How do you grip a patch of protein where greasy side chains sit right beside carboxylates and amides? A binder has to cover the hydrocarbon without leaving polar groups stranded. The target here is a probable molybdenum cofactor guanylyltransferase from Bacillales, and the binder is a nanobody. All structures and binding outcomes below are computed, so experiments could tell a different story.

Target sequence: MNATAIILAGGKSSRMGTNKALLPMDGKPNIELIKDQLTPFFSDIIVVTNDFEAYEFLKVPMVKDEYVGKGPLAGIHTGLKNSNTETNFFVACDMPFVSGELAQYLVSLCENYDAVVPNINGTLHPLFSVFKKETLPKIEQCLQAERLRIRDFLNEVAVLFVHENDIDPVLVGNIEKVFYNMNYPVDYEKARNWLKQ

Starting nanobody: QVQLVESGGGLVQAGGSLRLSCAASGSSPMPPGMGWYRQAPGKQREVVATSTRSGSTNYADSVKGRFTISRDNDKNTVDLQMNNLKPEDTADYYCRALFLERPGYFGRYWGQGTQVTVSS

Numbering is sequential along each chain, with no antibody scheme. Residues are the nanobody's unless labelled as the target's.

## Trial 1

So here's the deal with G33R+S51Y+N58W+F106Y: it is predicted to bind far worse than the start. G33 and S51 only graze target V170, N58 lies against target G173 and N174, and F106 rests on target Q104, Y105 and S108. All four grow, so crowding is plausible, but the variant has no reliable pose to inspect.

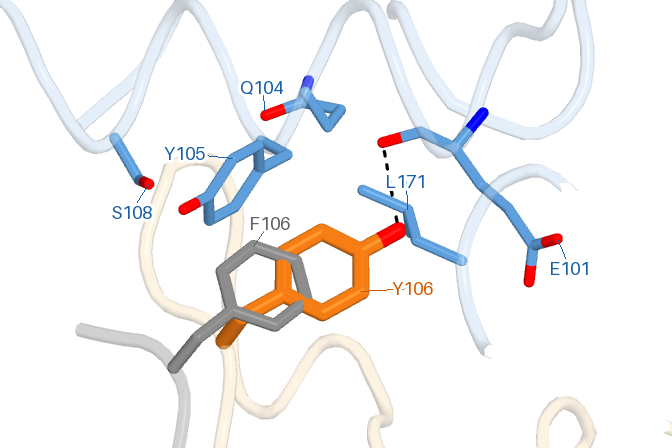
F106Y near target Q104, Y105 and S108, with the old side chain gray, the new one orange and target residues blue, as in every close-up. Dashes in these pictures mark polar contacts in a single prediction; the text goes by what most predictions agree on, which may be fewer bonds.

## Trial 2

Once G33L+G35L is in the sequence, predicted affinity is far lower. Both CDR1 glycines skim target V170, and G33 also brushes target L171. Leucine suits those neighbours chemically, but the model cannot place the variant confidently. Perhaps there is no room, or the backbone needs glycine.

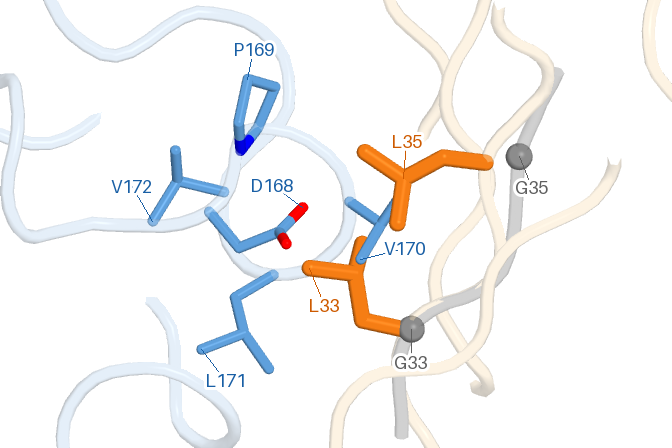
G33L+G35L laid onto the earlier design's pose, near target V170 and L171.

## Trial 3

Judged against the running best, R53K+N58F+L100H+R108L has a far looser predicted hold. No dependable pose emerges. Leucine cannot make R108's hydrogen bond to target Y105, and histidine changes the nonpolar surface that L100 offers target Q104, but the blame can't be assigned.

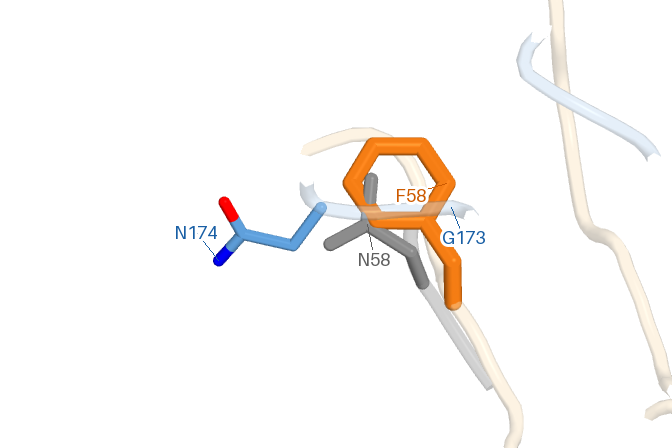
N58F beside target G173 and N174.

## Trial 4

S54K+L98R is classed as strongly affinity-reducing in the prediction. S54 hydrogen-bonds to target E101, while L98 sits against target D168, V170 and L171. Positive charges near those acids sound attractive, yet the docking becomes uncertain. Pushing arginine against valine and leucine may be costly.

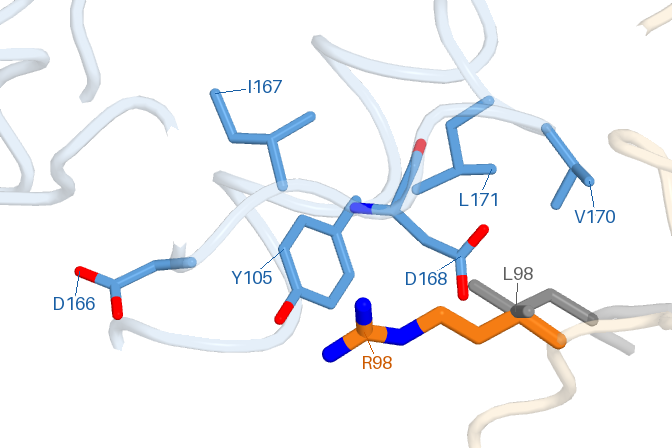
L98R laid onto the earlier design's pose, near target D168, V170 and L171.

## Trial 5

Here's the deal with S54I+G104D: modelled binding is far worse. Isoleucine lacks the hydroxyl that S54 offers target E101, and aspartate adds charge where G104 just brushes target S108. Either could explain the lack of a convincing pose.

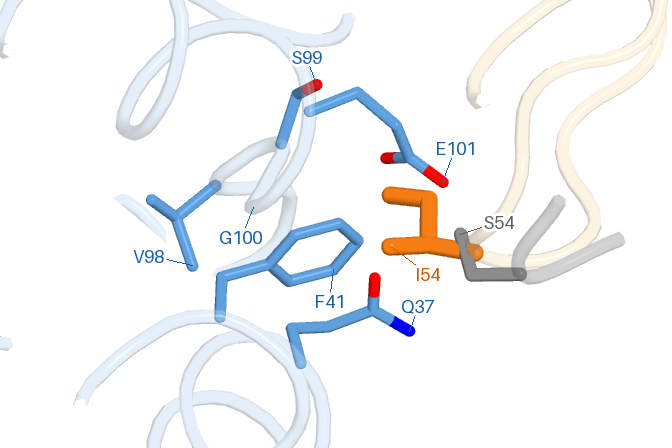
S54I laid onto the earlier design's pose, near target Q37, F41 and E101.

## Trial 6

With G35D+R53L+S54G+G104K in place, expected affinity is far lower. The variant finds no settled pose. It puts a carboxylate near target V170 and again removes the hydroxyl at 54. R53 bonds to target E101 through its backbone, which leucine could in principle still do.

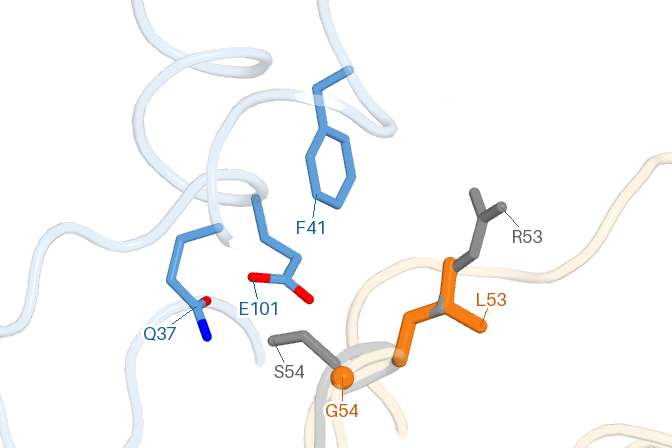
S54G+R53L laid onto the earlier design's pose, near target Q37, F41 and E101.

## Trial 7

Against the running best, G33R+G35T+S54V+N58Q has a much looser computed grip. Both glycines near target V170 gain side chains, valine offers target E101 no hydroxyl, and the amide facing target G173 and N174 reaches further out. Without a trustworthy pose, these remain suspects.

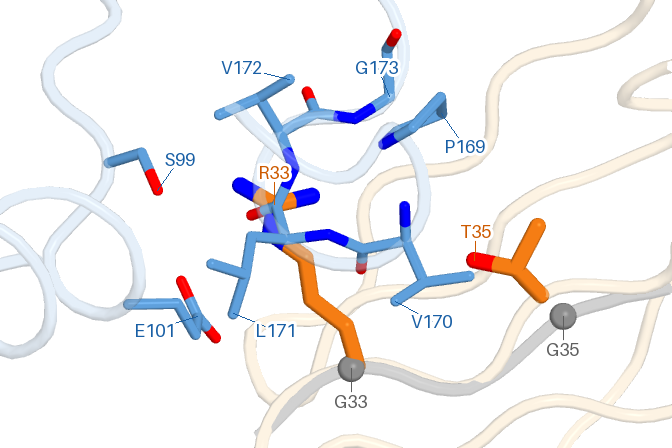
G33R+G35T laid onto the earlier design's pose, near target V170 and L171.

## Trial 8

The predicted classification for G33K+L100N+P103G+G104Q is strongly affinity-reducing. L100 loses its greasy surface against target Q104, P103 loses the ring that touches target M1, and two glycines gain long side chains. CDR3 may change shape, though the modelled complex is too uncertain to say.

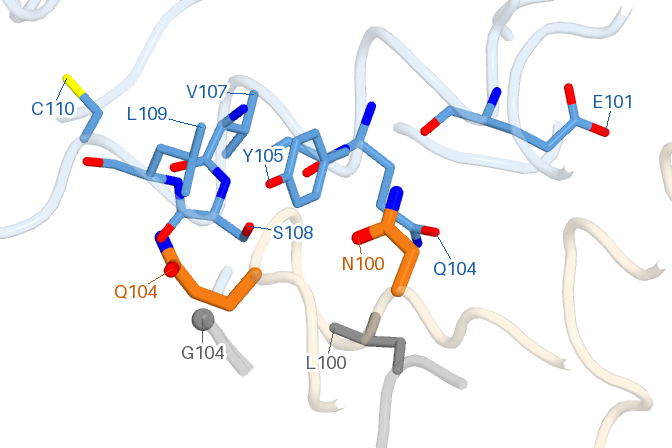
G104Q+L100N laid onto the earlier design's pose, near target Q104 and S108.

## Trial 9

So here's the deal with R53Y+L98I: it is predicted to bind better. Y53 keeps the backbone hydrogen bond to target E101 and now also packs against target P40, F41 and E101. An aromatic ring suits proline and phenylalanine neighbours. I98 touches the same target residues as leucine did: D168, V170 and L171.

Elsewhere, M30 reaches target P40 and F41, and P103 gains a backbone hydrogen bond to target M1. Target E101 loses P32's packing and S54's side-chain bond. The broader nonpolar contact plausibly outweighs this, though neither mutation is isolated. Both carry forward.

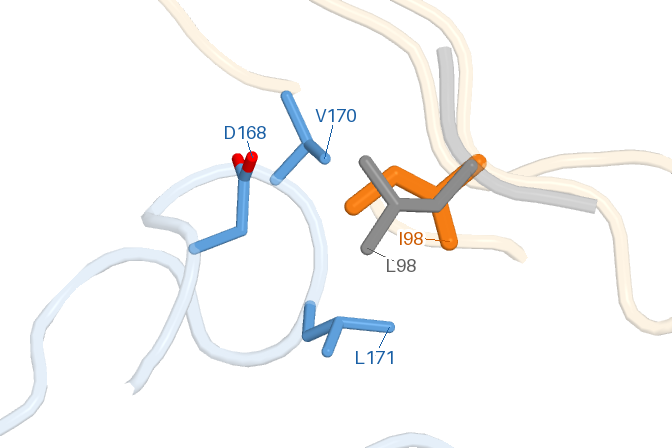
L98I against target D168, V170 and L171.

## Trial 10

Once S28I+P32V+N58D+P103S is in the sequence, predicted affinity is far higher. P32 has no steady contact in the running best, whereas V32 nestles against target F41 and L171, linking two hydrophobic parts of the site. That is the likeliest contributor, by inference.

D58 keeps asparagine's contacts with target G173 and N174, and position 28 makes no lasting contact before or after. The backbone bonds from 103 to target M1 and from G104 to target Q104 disappear, so they seem dispensable. All four mutations are kept.

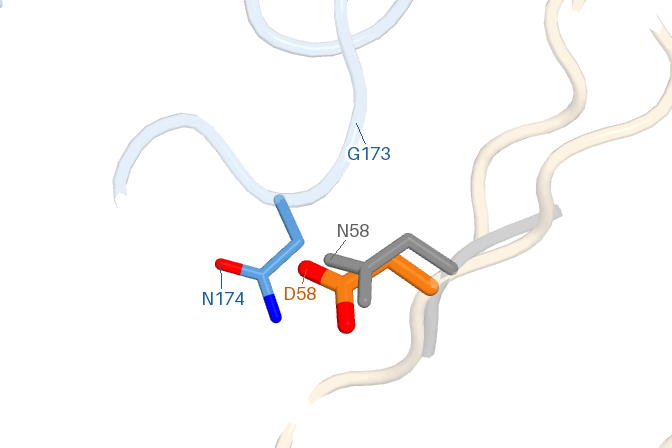
N58D beside target G173 and N174.

## Trial 11

Judged against the new running best, G35V+I98F has a far looser predicted hold. Both mutations add bulk beside target V170, where I98 already packs, and no credible pose results. Matching grease with grease probably fails when the shapes don't fit.

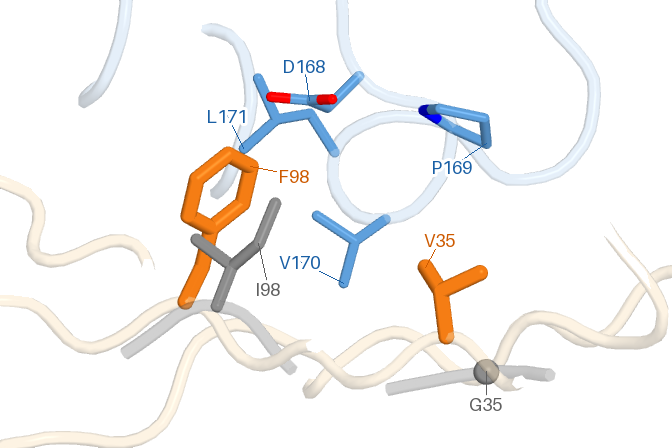
I98F+G35V near target D168, V170 and L171.

## Trial 12

S54T+Y105K comes out as affinity-neutral in the prediction. T54 keeps the backbone bond to target E101 and adds hydrogen bonds to target Q37 and E101. K105 forms a salt bridge with target E111, where tyrosine had no steady partner. Exposed polar contacts compete with water, which may explain why they buy so little. Neither mutation is kept here.

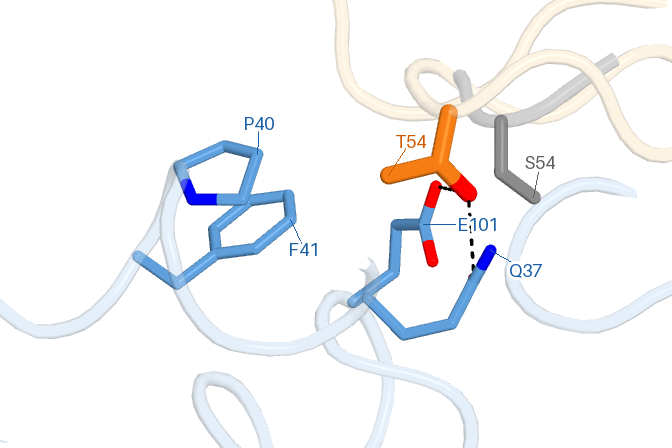
S54T near target Q37 and E101.

## Trial 13

The deal with R96K+I98W+S103V+G104T is that it binds far worse in the model. R96 forms a salt bridge with target D168 and leans on target V170. Lysine keeps the charge but loses the flat guanidinium, while tryptophan may overfill I98's spot. The pose is unresolved, leaving the changes at 103 and 104 under suspicion too.

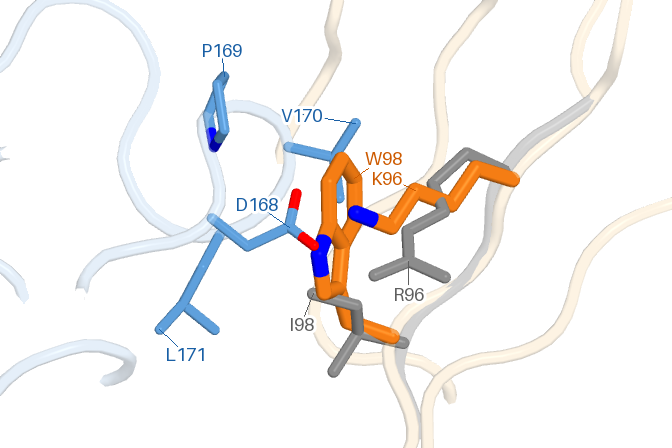
I98W+R96K laid onto the earlier design's pose, near target D168 and V170.

## Trial 14

Once S51R+S54G+D58N+R96N goes in, computed affinity is far lower. Asparagine cannot replace R96's salt bridge to target D168, and arginine at 51 may crowd target V170. N58 is compatible with earlier poses, so it is a weaker suspect, but this variant yields no clear pose.

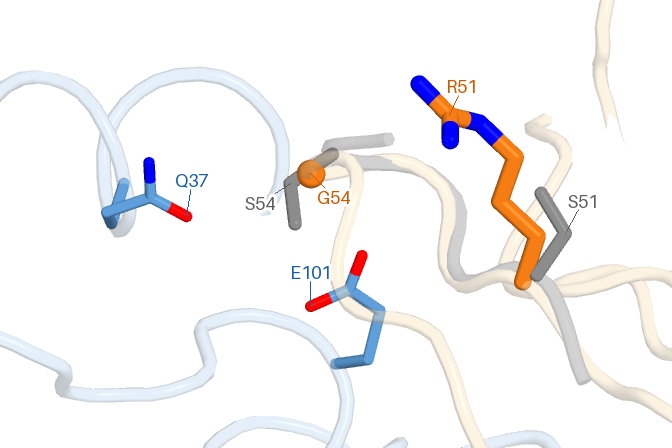
S54G+S51R with target Q37 and E101.

## Trial 15

Next to the running best, T52N+S54K+S56A+D58R has a much looser modelled hold. T52 packs on target V172, and S56 grazes target K177. Long cations at 54 and 58 may not fit where short side chains meet target E101, G173 and N174. The model cannot dock it with confidence.

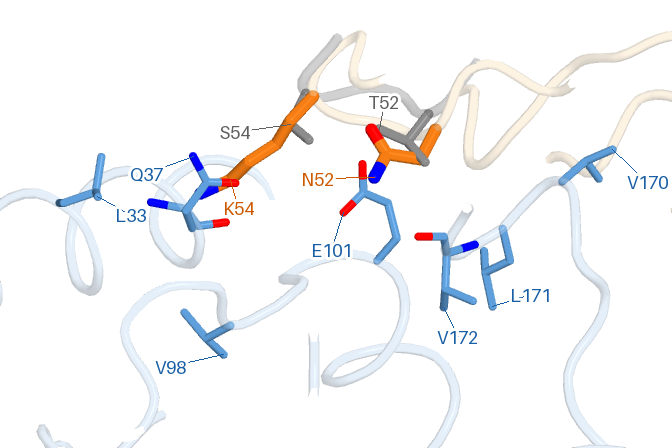
T52N+S54K laid onto the earlier design's pose, near target E101 and V172.

## Trial 16

S54T+T57I+Y105K+G107K is predicted to be affinity-enhancing. T54 again hydrogen-bonds to target Q37 and E101, and now packs on the latter too. Positions 57, 105 and 107 have no steady target contact before or after, but R108 gains a salt bridge to target D168.

Since S54T+Y105K alone is neutral, the gain appears to need T57I, G107K or both, perhaps through loop shape or overall charge. All four carry forward.

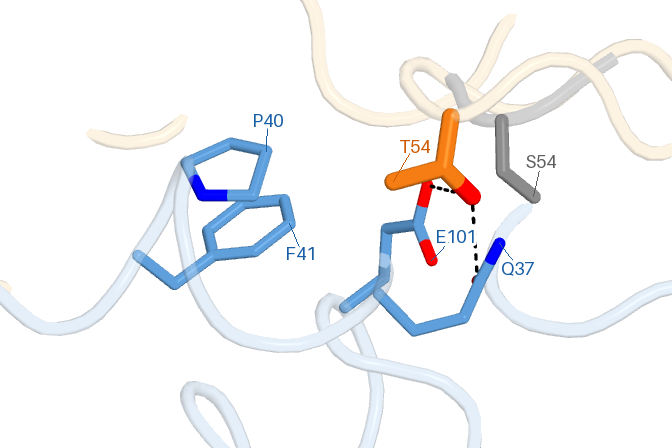
S54T with target Q37, P40, F41 and E101.

## Trial 17

So here's the deal with I98L+L100I: it is predicted to bind worse. Position 98 still touches target D168, V170 and L171, and position 100 still touches target F41 and Q104. However, V32 and F106 both lose target L171, with V32 picking up target E101. Moving the branch points apparently disturbs the neighbours' packing. Neither mutation is kept.

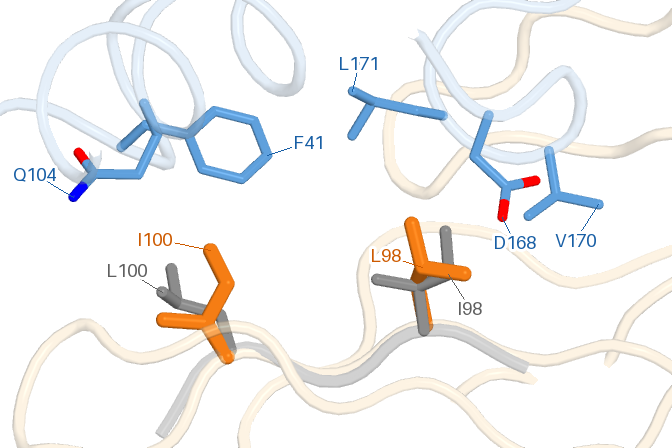
I98L+L100I near target F41, Q104, V170 and L171.

## What this target wants

The best design is trial 16's, which accumulates the mutations from trials 9, 10 and 16. It has a confidently modelled interface and is predicted to bind far better than the start.

Final nanobody: QVQLVESGGGLVQAGGSLRLSCAASGSIPMPVGMGWYRQAPGKQREVVATSTYTGSIDYADSVKGRFTISRDNDKNTVDLQMNNLKPEDTADYYCRAIFLERSGKFKRYWGQGTQVTVSS

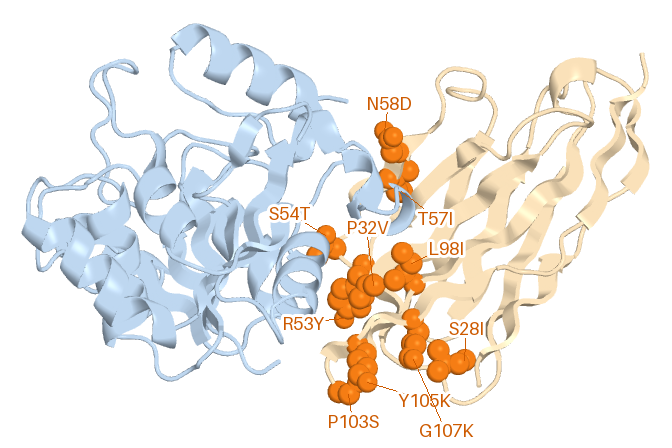
The final complex, with the target pale blue, the nanobody pale orange and side chains that differ from the start as orange spheres.

The predictions favor a closely fitted hydrophobic centre. M30, V32, Y53 and L100 cover target F41, with the aromatic Y53 also reaching target P40. V32, I98 and F106 surround target L171, and F106 also lies along target Q104, Y105 and S108. V47 and T50 meet target P169 and V170, respectively.

Around that centre, they favor polar partners: threonines at 52 and 54 for target E101, and Y37, R96 and R108 for target D168. A short aspartate or asparagine at 58 suits target G173 and N174.

They argue against replacing glycines 33, 35 and 104, enlarging 51 or 58, putting aromatics or charge at 98, and giving up R96 or the hydroxyl at 54. Those warnings all come from combined mutations, so they flag risks without proving any single cause.